Student: What are the two sequences?

The target is a Tol-pal system-associated acyl-CoA thioesterase from Pseudomonadota: MATVSLLQAQFSWPIRVYYEDTDSGGVVYHSNYLNFMERARTEWLRSLGYEQTLLKDQLGVLFVVHDLSITYQRPAKFNDELNVECRLNKIGRSSLQFEQVIKRGTETLSKALVGVVCIDAEQFKPVSIPAQMKAKMEKL

The starting antibody Fv is: VH: EVQLVESGGGLVQPGGSLRLSCAASGFTISDYYMHWVRQAPGKGLEWVAYIRPDSGSTSYADSVKGRFTISADTSKNTAYLQMNSLRAEDTAVYYCARGKSRLISAMAYWGQGTLVTVSS VL: DIQMTQSPSSLSASVGDRVTITCRASQSIGDDLAWYQQKPGKAPKLLIYSADELQSGVPSRFSGSRSGTDFTLTISSLQPEDFATYYCQQDYWFFYPSTFGQGTKVEIK

Computed backbone of the complex, before any changes:
């Protein structure tokens, strides 16, 4: 594979839709798309070597969603195999901007722009992203 | 050496259209935010639009939304600004600018600008 | 839209003076604020990004700071080459179009 520099910008996480994710008709409720996207962001961060519990305990920080815009194009259904894509588009002092897409095969079901803020775990106020983390993210 | 060269400016009547080009060299535009910024004669800076060519994500100033379209052709390493329904207040020097890095959109590199005059 | 109110609109100062320029956002923008310098007939030049990060090649006499929604560009000791117009720009998140302040013209006495 000759395109190594772009592969790390296109993280993907598999999710199987279970009944708990759906309404009585087997269609995923719109808020659960956000849960799928949160799982993908969590696994993206883990893939960089950062367990969120250790971030809290050792670095004193948490990441929380501040802004979100989502578009629903086609319904996801019970037993679908989904891929939740996660791409970091922008990094600020305290913020990360993600573009996330949920696909079934090649079919796009939903897209979102997700703003995440690094906060102090004790005071719940915005703080700088730890320098080591920022350096890793900037190398992507 | 990073270079941005704007072209396509000129005189156009109100209601007309014009397409600006920003030819980039020394870097691959798909890796960066690409911006257009304009400056009316004797006036301050006005941000117009950006595109992120790798994803196609765009944003526009309210003053141009619906009339202007930013695009990119990564095979030509060129960004474009299609300007439709031009008005006299669109008269300005139009700058192309590149973000500092893949993830930092602050405009670290600028072209020299191309003049657009909208006049009857 | 997020409005950026820049003050003063112009100022005159002597070489060696400490100069401050203020930019206020109409709502919270975190640290997503950049400062630019523009000399007559030239394209703008980035000075500061992320409110207080100095751009490569910019002299250390330039600094930025933030207090809430108020942002300050400081030139600690004004030099003759600092005659220019200065602009702040917010780049707060993809939900909001970016906007510039009106500009501050700095003249050397």

Where does it sit?

Tutor: On the target's strands around D67, R87 to I91, Q97 and L113 to G115, and on the loop carrying R93. Numbering runs sequentially along each chain, and antibody residues are marked heavy or light. The structures and binding outcomes are all predictions, with no affinity measurements behind them.

Student: Light F95, in CDR-L3, rests on target D67, L68 and S69. What does F95W do?

Tutor: It is predicted to bind more tightly and becomes the template, the design that the next substitutions are made on and compared with. The tryptophan keeps D67 and reaches L113, while light W93 and F94 gain hydrogen bonds. The larger ring probably seats the loop better on the strands.

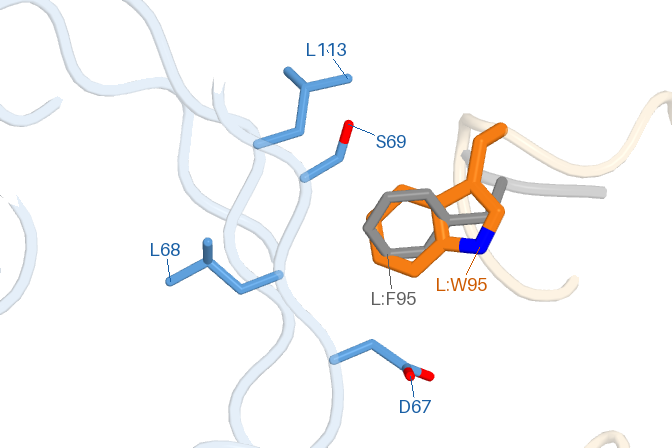
Light F95W near target D67, L68, S69 and L113, with the old side chain gray, the new one orange and target residues blue. Here and below, any dashes link polar atoms that lie close in one sampled model; the discussion ignores those that don't recur across predictions.

Student: What about heavy R102K + light W93F + light W95D? R102 hydrogen-bonds to the target's L140 backbone, W93 lies across H66, D67, S95, Q97, G115 and V117, and W95 touches D67 and L113.

Tutor: It ranks about level, so the template stays. The lysine makes only glancing contacts, F93 covers less, and D95 keeps L113. Light F94 moves onto target D67 and L68, perhaps compensating.

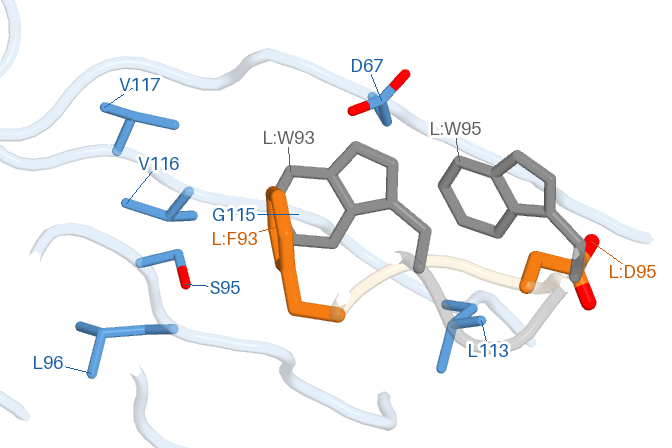
Light W93F + W95D near target D67, S95, L113 and G115.

Student: And heavy S55P + L103V? S55 touches target R87, while L103, in CDR-H3, lies along L88 to I91 and makes a backbone hydrogen bond with I91.

Tutor: That variant ranks lower. Both positions keep those contacts, but heavy D54 loses its salt bridge to R87 and heavy S57 its hydrogen bond to E99. Proline may distort CDR-H2, though valine could share the blame.

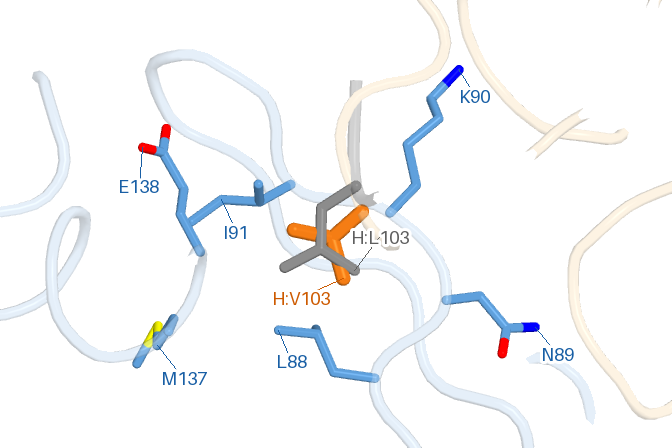
Heavy L103V beside target L88 to I91 and E138.

Student: Light S50 only grazes target R93. How does S50A fare?

Tutor: Predicted binding is essentially unchanged, and it is not kept. Alanine hydrogen-bonds to R93 through its backbone, so the hydroxyl seems dispensable.

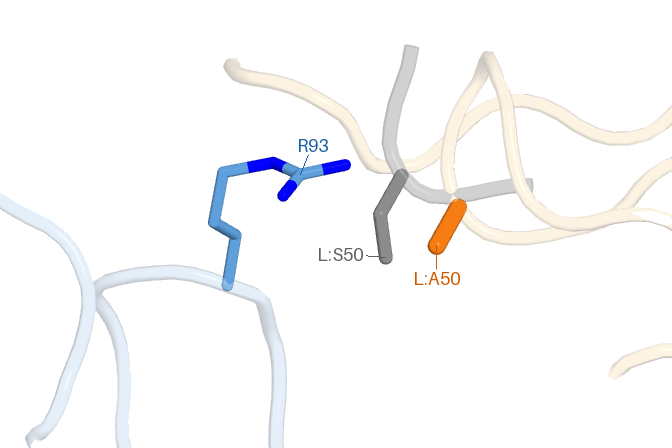
Light S50A beside target R93.

Student: Heavy D54G + light W93F changes the salt bridge partner of target R87 and the broad ring that hydrogen-bonds to D67. What happens?

Tutor: The rank holds steady, as does the template. Glycine loses contact, and F93 has just a backbone hydrogen bond to Q97. Light Y92 and F94 take over at D67, which may offset the losses.

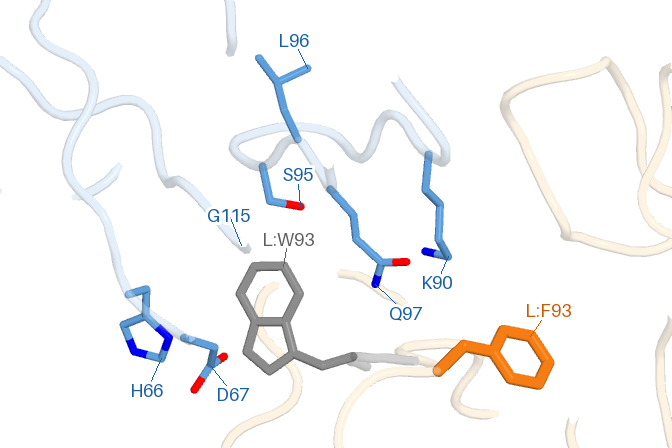
Light W93F near target H66, D67, Q97 and G115.

Student: In light G30L + D52W, G30 starts with no steady contact and D52 with a salt bridge to target R93. How do they do?

Tutor: The pair is predicted to bind much more tightly and is the new template. Leucine reaches target P126, tryptophan lies against R93, and heavy Y33 and S105 pick up K90. Added nonpolar contact plausibly helps, and aromatic rings pair well with arginine, but neither substitution can be credited alone.

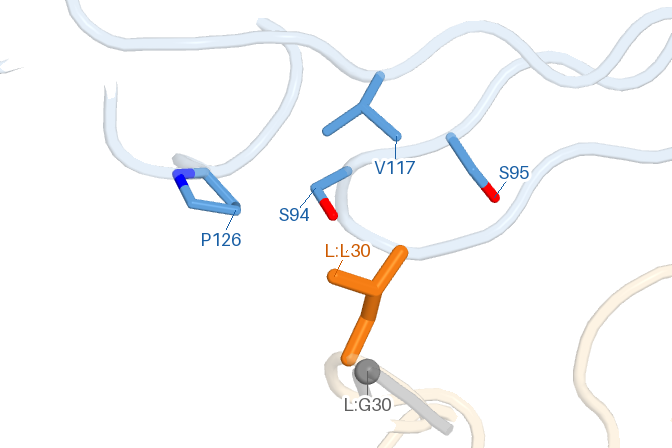
Light G30L near target S94, S95, V117 and P126.

Student: Light D91 holds target K90 by a salt bridge and a backbone hydrogen bond. What about D91S?

Tutor: Weaker binding is predicted. The backbone bond survives, but the salt bridge goes and the antibody shifts, taking heavy Y33 off target N89. The charge may help position it.

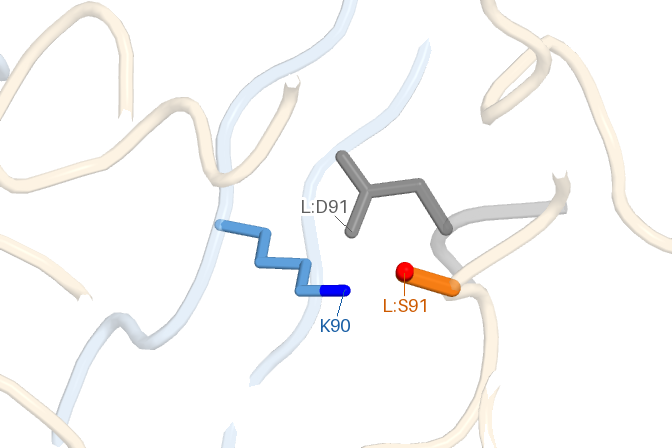
Light D91S beside target K90, with the old binder laid onto the new pose.

Student: Light L30 touches target P126. What does its isomer do, in L30I?

Tutor: It ranks lower. Isoleucine meets H66 and V117 instead, and heavy Y33 and S105 let go of K90. Branching close to the backbone may fit this spot less well.

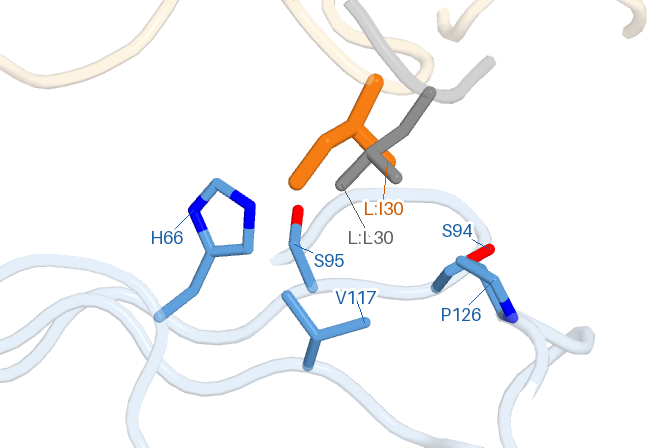
Light L30I near target H66, V117 and P126.

Student: And heavy S105G + light W93F + light F94Y? S105 hydrogen-bonds to target K90, W93 spans the strands, and F94 contacts N89, K90, Q97, F98 and L113.

Tutor: This one is predicted to bind more weakly. Glycine loses K90, F93 covers less, and Y94 merely brushes Q97. Since W93F has appeared in neutral variants, suspicion falls on the other two, without separating them.

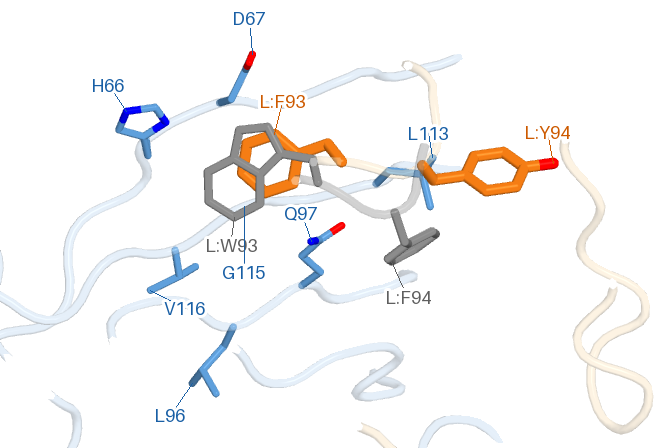
Light W93F + F94Y near target D67, Q97, L113 and G115.

Student: What if light D91, the salt bridge partner of target K90, changes by D91G?

Tutor: The variant ranks below the template. As with serine, only the backbone bond remains and the antibody shifts, again suggesting that aspartate steadies this arrangement.

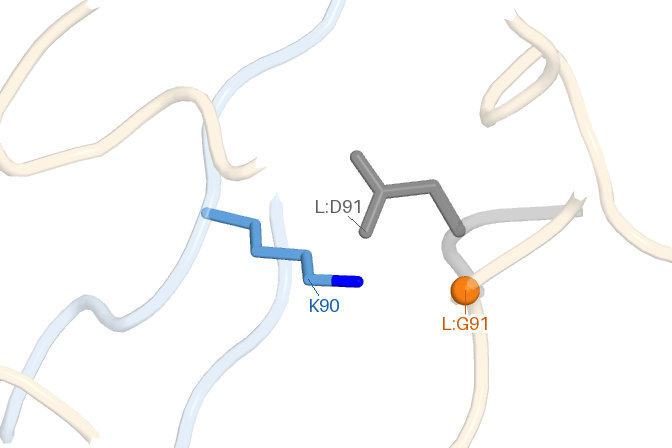
Light D91G beside target K90, with the old binder laid onto the new pose.

Student: How about heavy D31E + light Y92E + light W93F? Heavy D31 has no steady contact, Y92 hydrogen-bonds through its backbone to target K90 and Q97, and W93 still spans the strands.

Tutor: Tighter binding is predicted, and all three enter the template. E31 skims target L6, and E92 hydrogen-bonds to K90 and Q97. F93 withdraws as light F94 spreads onto H66, D67 and S95. That repacking may outweigh the salt bridges lost by light D31 and D91, but no single substitution is isolated.

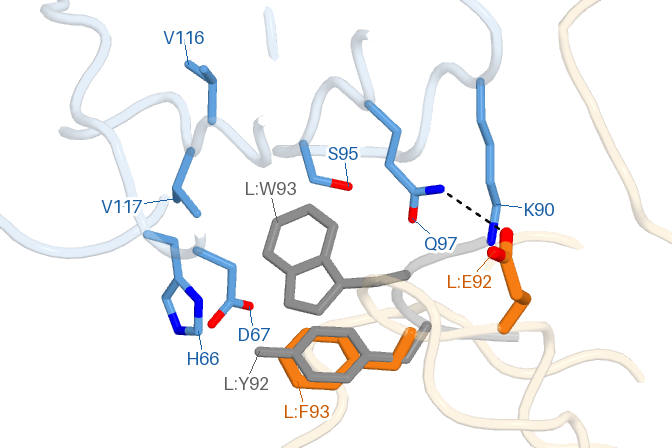
Light Y92E + W93F near target H66, D67, K90 and Q97.

Student: Heavy Y33, in CDR-H1, leans on target K90. What does Y33Q do?

Tutor: It ranks lower. Glutamine only brushes N89, and light F94 slips off Q97 and V117. A ring probably supports the lysine's long aliphatic stem better.

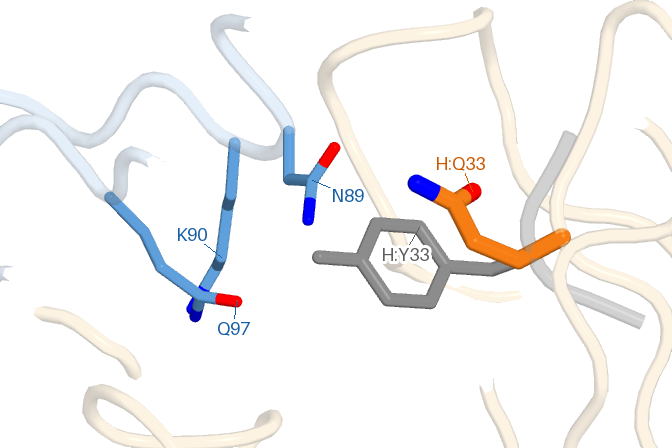
Heavy Y33Q near target N89, K90 and Q97.

Student: Heavy R102 now only grazes target N89, E138 and L140. And with R102N?

Tutor: The rank hardly moves, so the template stands. Asparagine just skims N89, and the arginine apparently contributes little here.

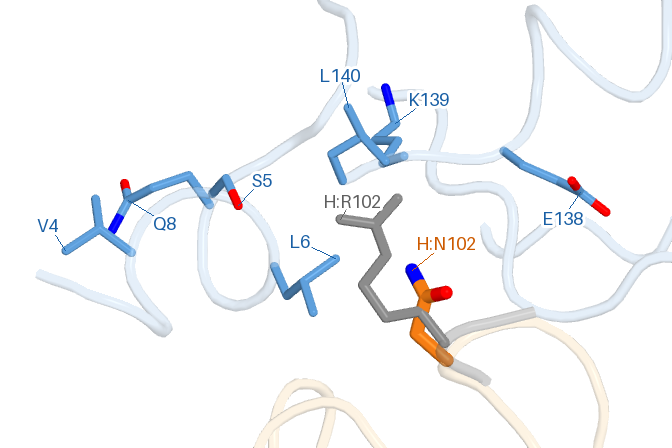
Heavy R102N near target L6, E138, K139 and L140.

Student: What about heavy S55V + light L30V? S55 now hydrogen-bonds to target E99, and L30 contacts V117 and P126.

Tutor: Predicted binding is far weaker. V55 touches R87, and both CDR-H2 hydrogen bonds to E99 disappear. V30 keeps P126 but loses V117. Either loss could matter, and valine shares the branching of the isoleucine that ranks lower at light 30.

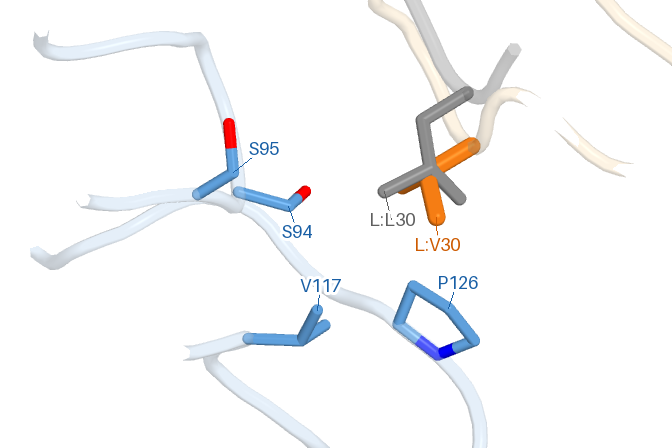
Light L30V near target S94, S95, V117 and P126.

Student: Heavy R52 lies against target N89, and heavy S57 hydrogen-bonds to E99. How does R52L + S57G fare?

Tutor: It ranks alongside the template and is not kept. Leucine preserves the N89 contact, while glycine gives up E99. Bulk may be enough at heavy 52, and the S57 bond looks expendable in this pairing.

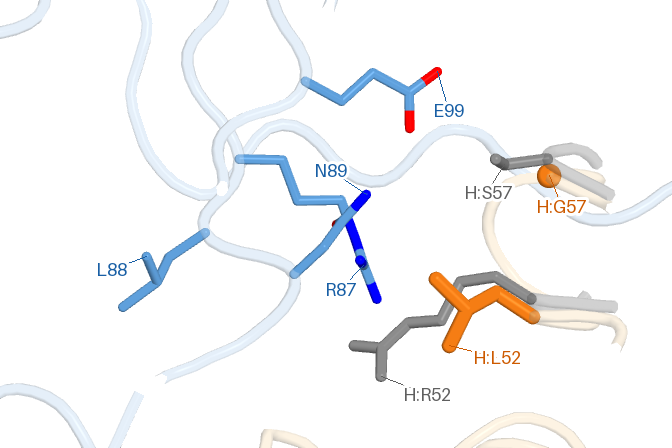
Heavy R52L + S57G near target R87, N89 and E99.

Student: Light W95 now covers target Q97, L113, V114 and G115. What does W95D do alone?

Tutor: It is predicted to bind much more weakly. Aspartate scarcely reaches S69 and L113, and light F94 leaves H66 and S95. A small charged group is probably poor cover for this largely nonpolar patch. Its earlier neutral showing comes with other substitutions, on a template where W95 covers less.

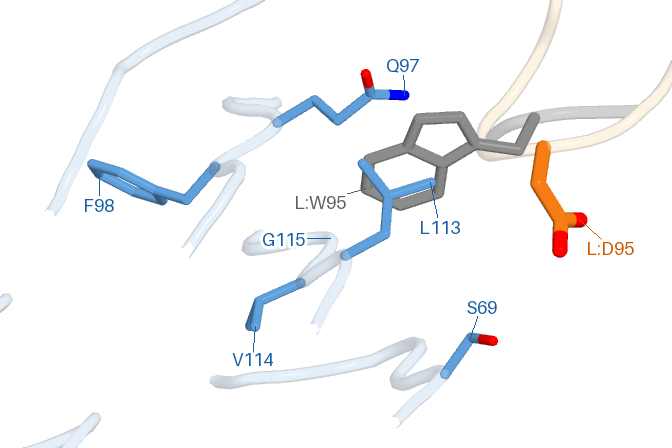
Light W95D near target S69, Q97, L113 and G115.

Student: And heavy R102P + light E92Y + light W95D? R102 has only glancing contacts, E92 hydrogen-bonds to target K90 and Q97, and W95 covers that same patch.

Tutor: It ranks far lower. P102 skims N89, Y92 trades Q97 for D67, and D95 hydrogen-bonds to S69. The antibody shifts, losing its bonds to E99 and its contact with P126. W95D alone causes a large drop on this template, so the roles of the other two are unclear.

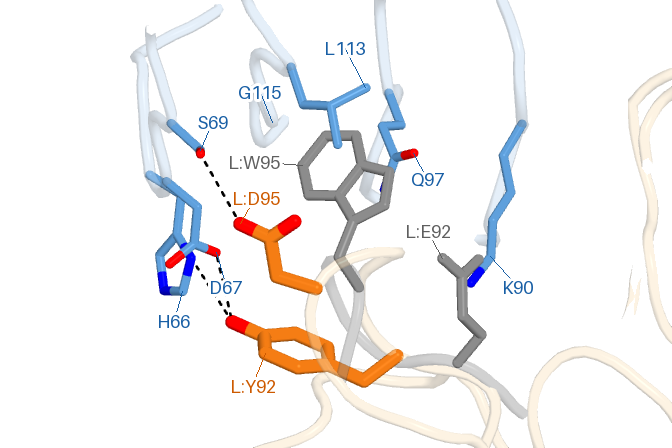
Light E92Y + W95D near target D67, S69, K90, Q97 and L113.

Student: Which design comes out best overall?

Tutor: The template carrying heavy D31E and light G30L + D52W + Y92E + W93F + F95W. It is predicted to bind far more tightly than the start, with a confidently modelled interface.

Its sequence is: VH: EVQLVESGGGLVQPGGSLRLSCAASGFTISEYYMHWVRQAPGKGLEWVAYIRPDSGSTSYADSVKGRFTISADTSKNTAYLQMNSLRAEDTAVYYCARGKSRLISAMAYWGQGTLVTVSS VL: DIQMTQSPSSLSASVGDRVTITCRASQSILDDLAWYQQKPGKAPKLLIYSAWELQSGVPSRFSGSRSGTDFTLTISSLQPEDFATYYCQQDEFFWYPSTFGQGTKVEIK

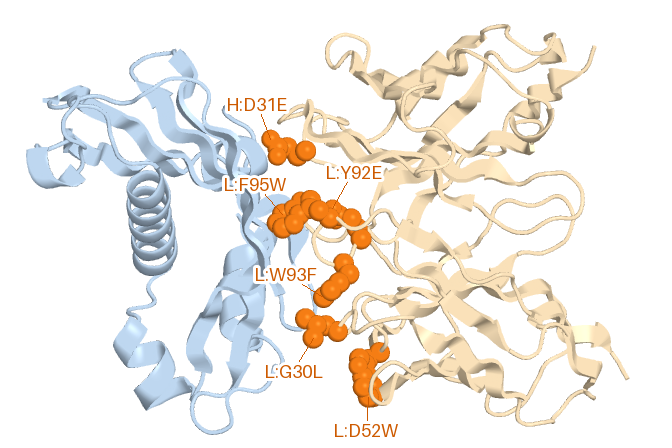
The whole final complex, with the target pale blue, the binder pale orange and side chains that differ from the start as orange spheres.

Student: So what does this target want from a binder?

Tutor: The predictions favor nonpolar cover for its strands: tryptophan at light 95 over L113 to G115, phenylalanine at light 94 around D67 and Q97, and leucine at light 30 against V117 and P126. Target R93 accepts light W52 beside a salt bridge from light E53, though that tryptophan is never tested alone.

Around target K90, they favor a ring at heavy 33 and aspartate at light 91, even though its salt bridge is absent from the final model. Light E92 adds hydrogen bonds there and at Q97, heavy L103 pairs with the I91 backbone, and heavy S55 bonds to E99. Heavy 52, 57 and 102 and light 50 appear more tolerant.

They disfavor aspartate at light 95 in the final design, serine or glycine at light 91, glutamine at heavy 33 and beta-branched residues at light 30. Proline or valine at heavy 55, valine at heavy 103, glycine at heavy 105 and tyrosine at light 94 are suspect, but only on evidence from combined substitutions.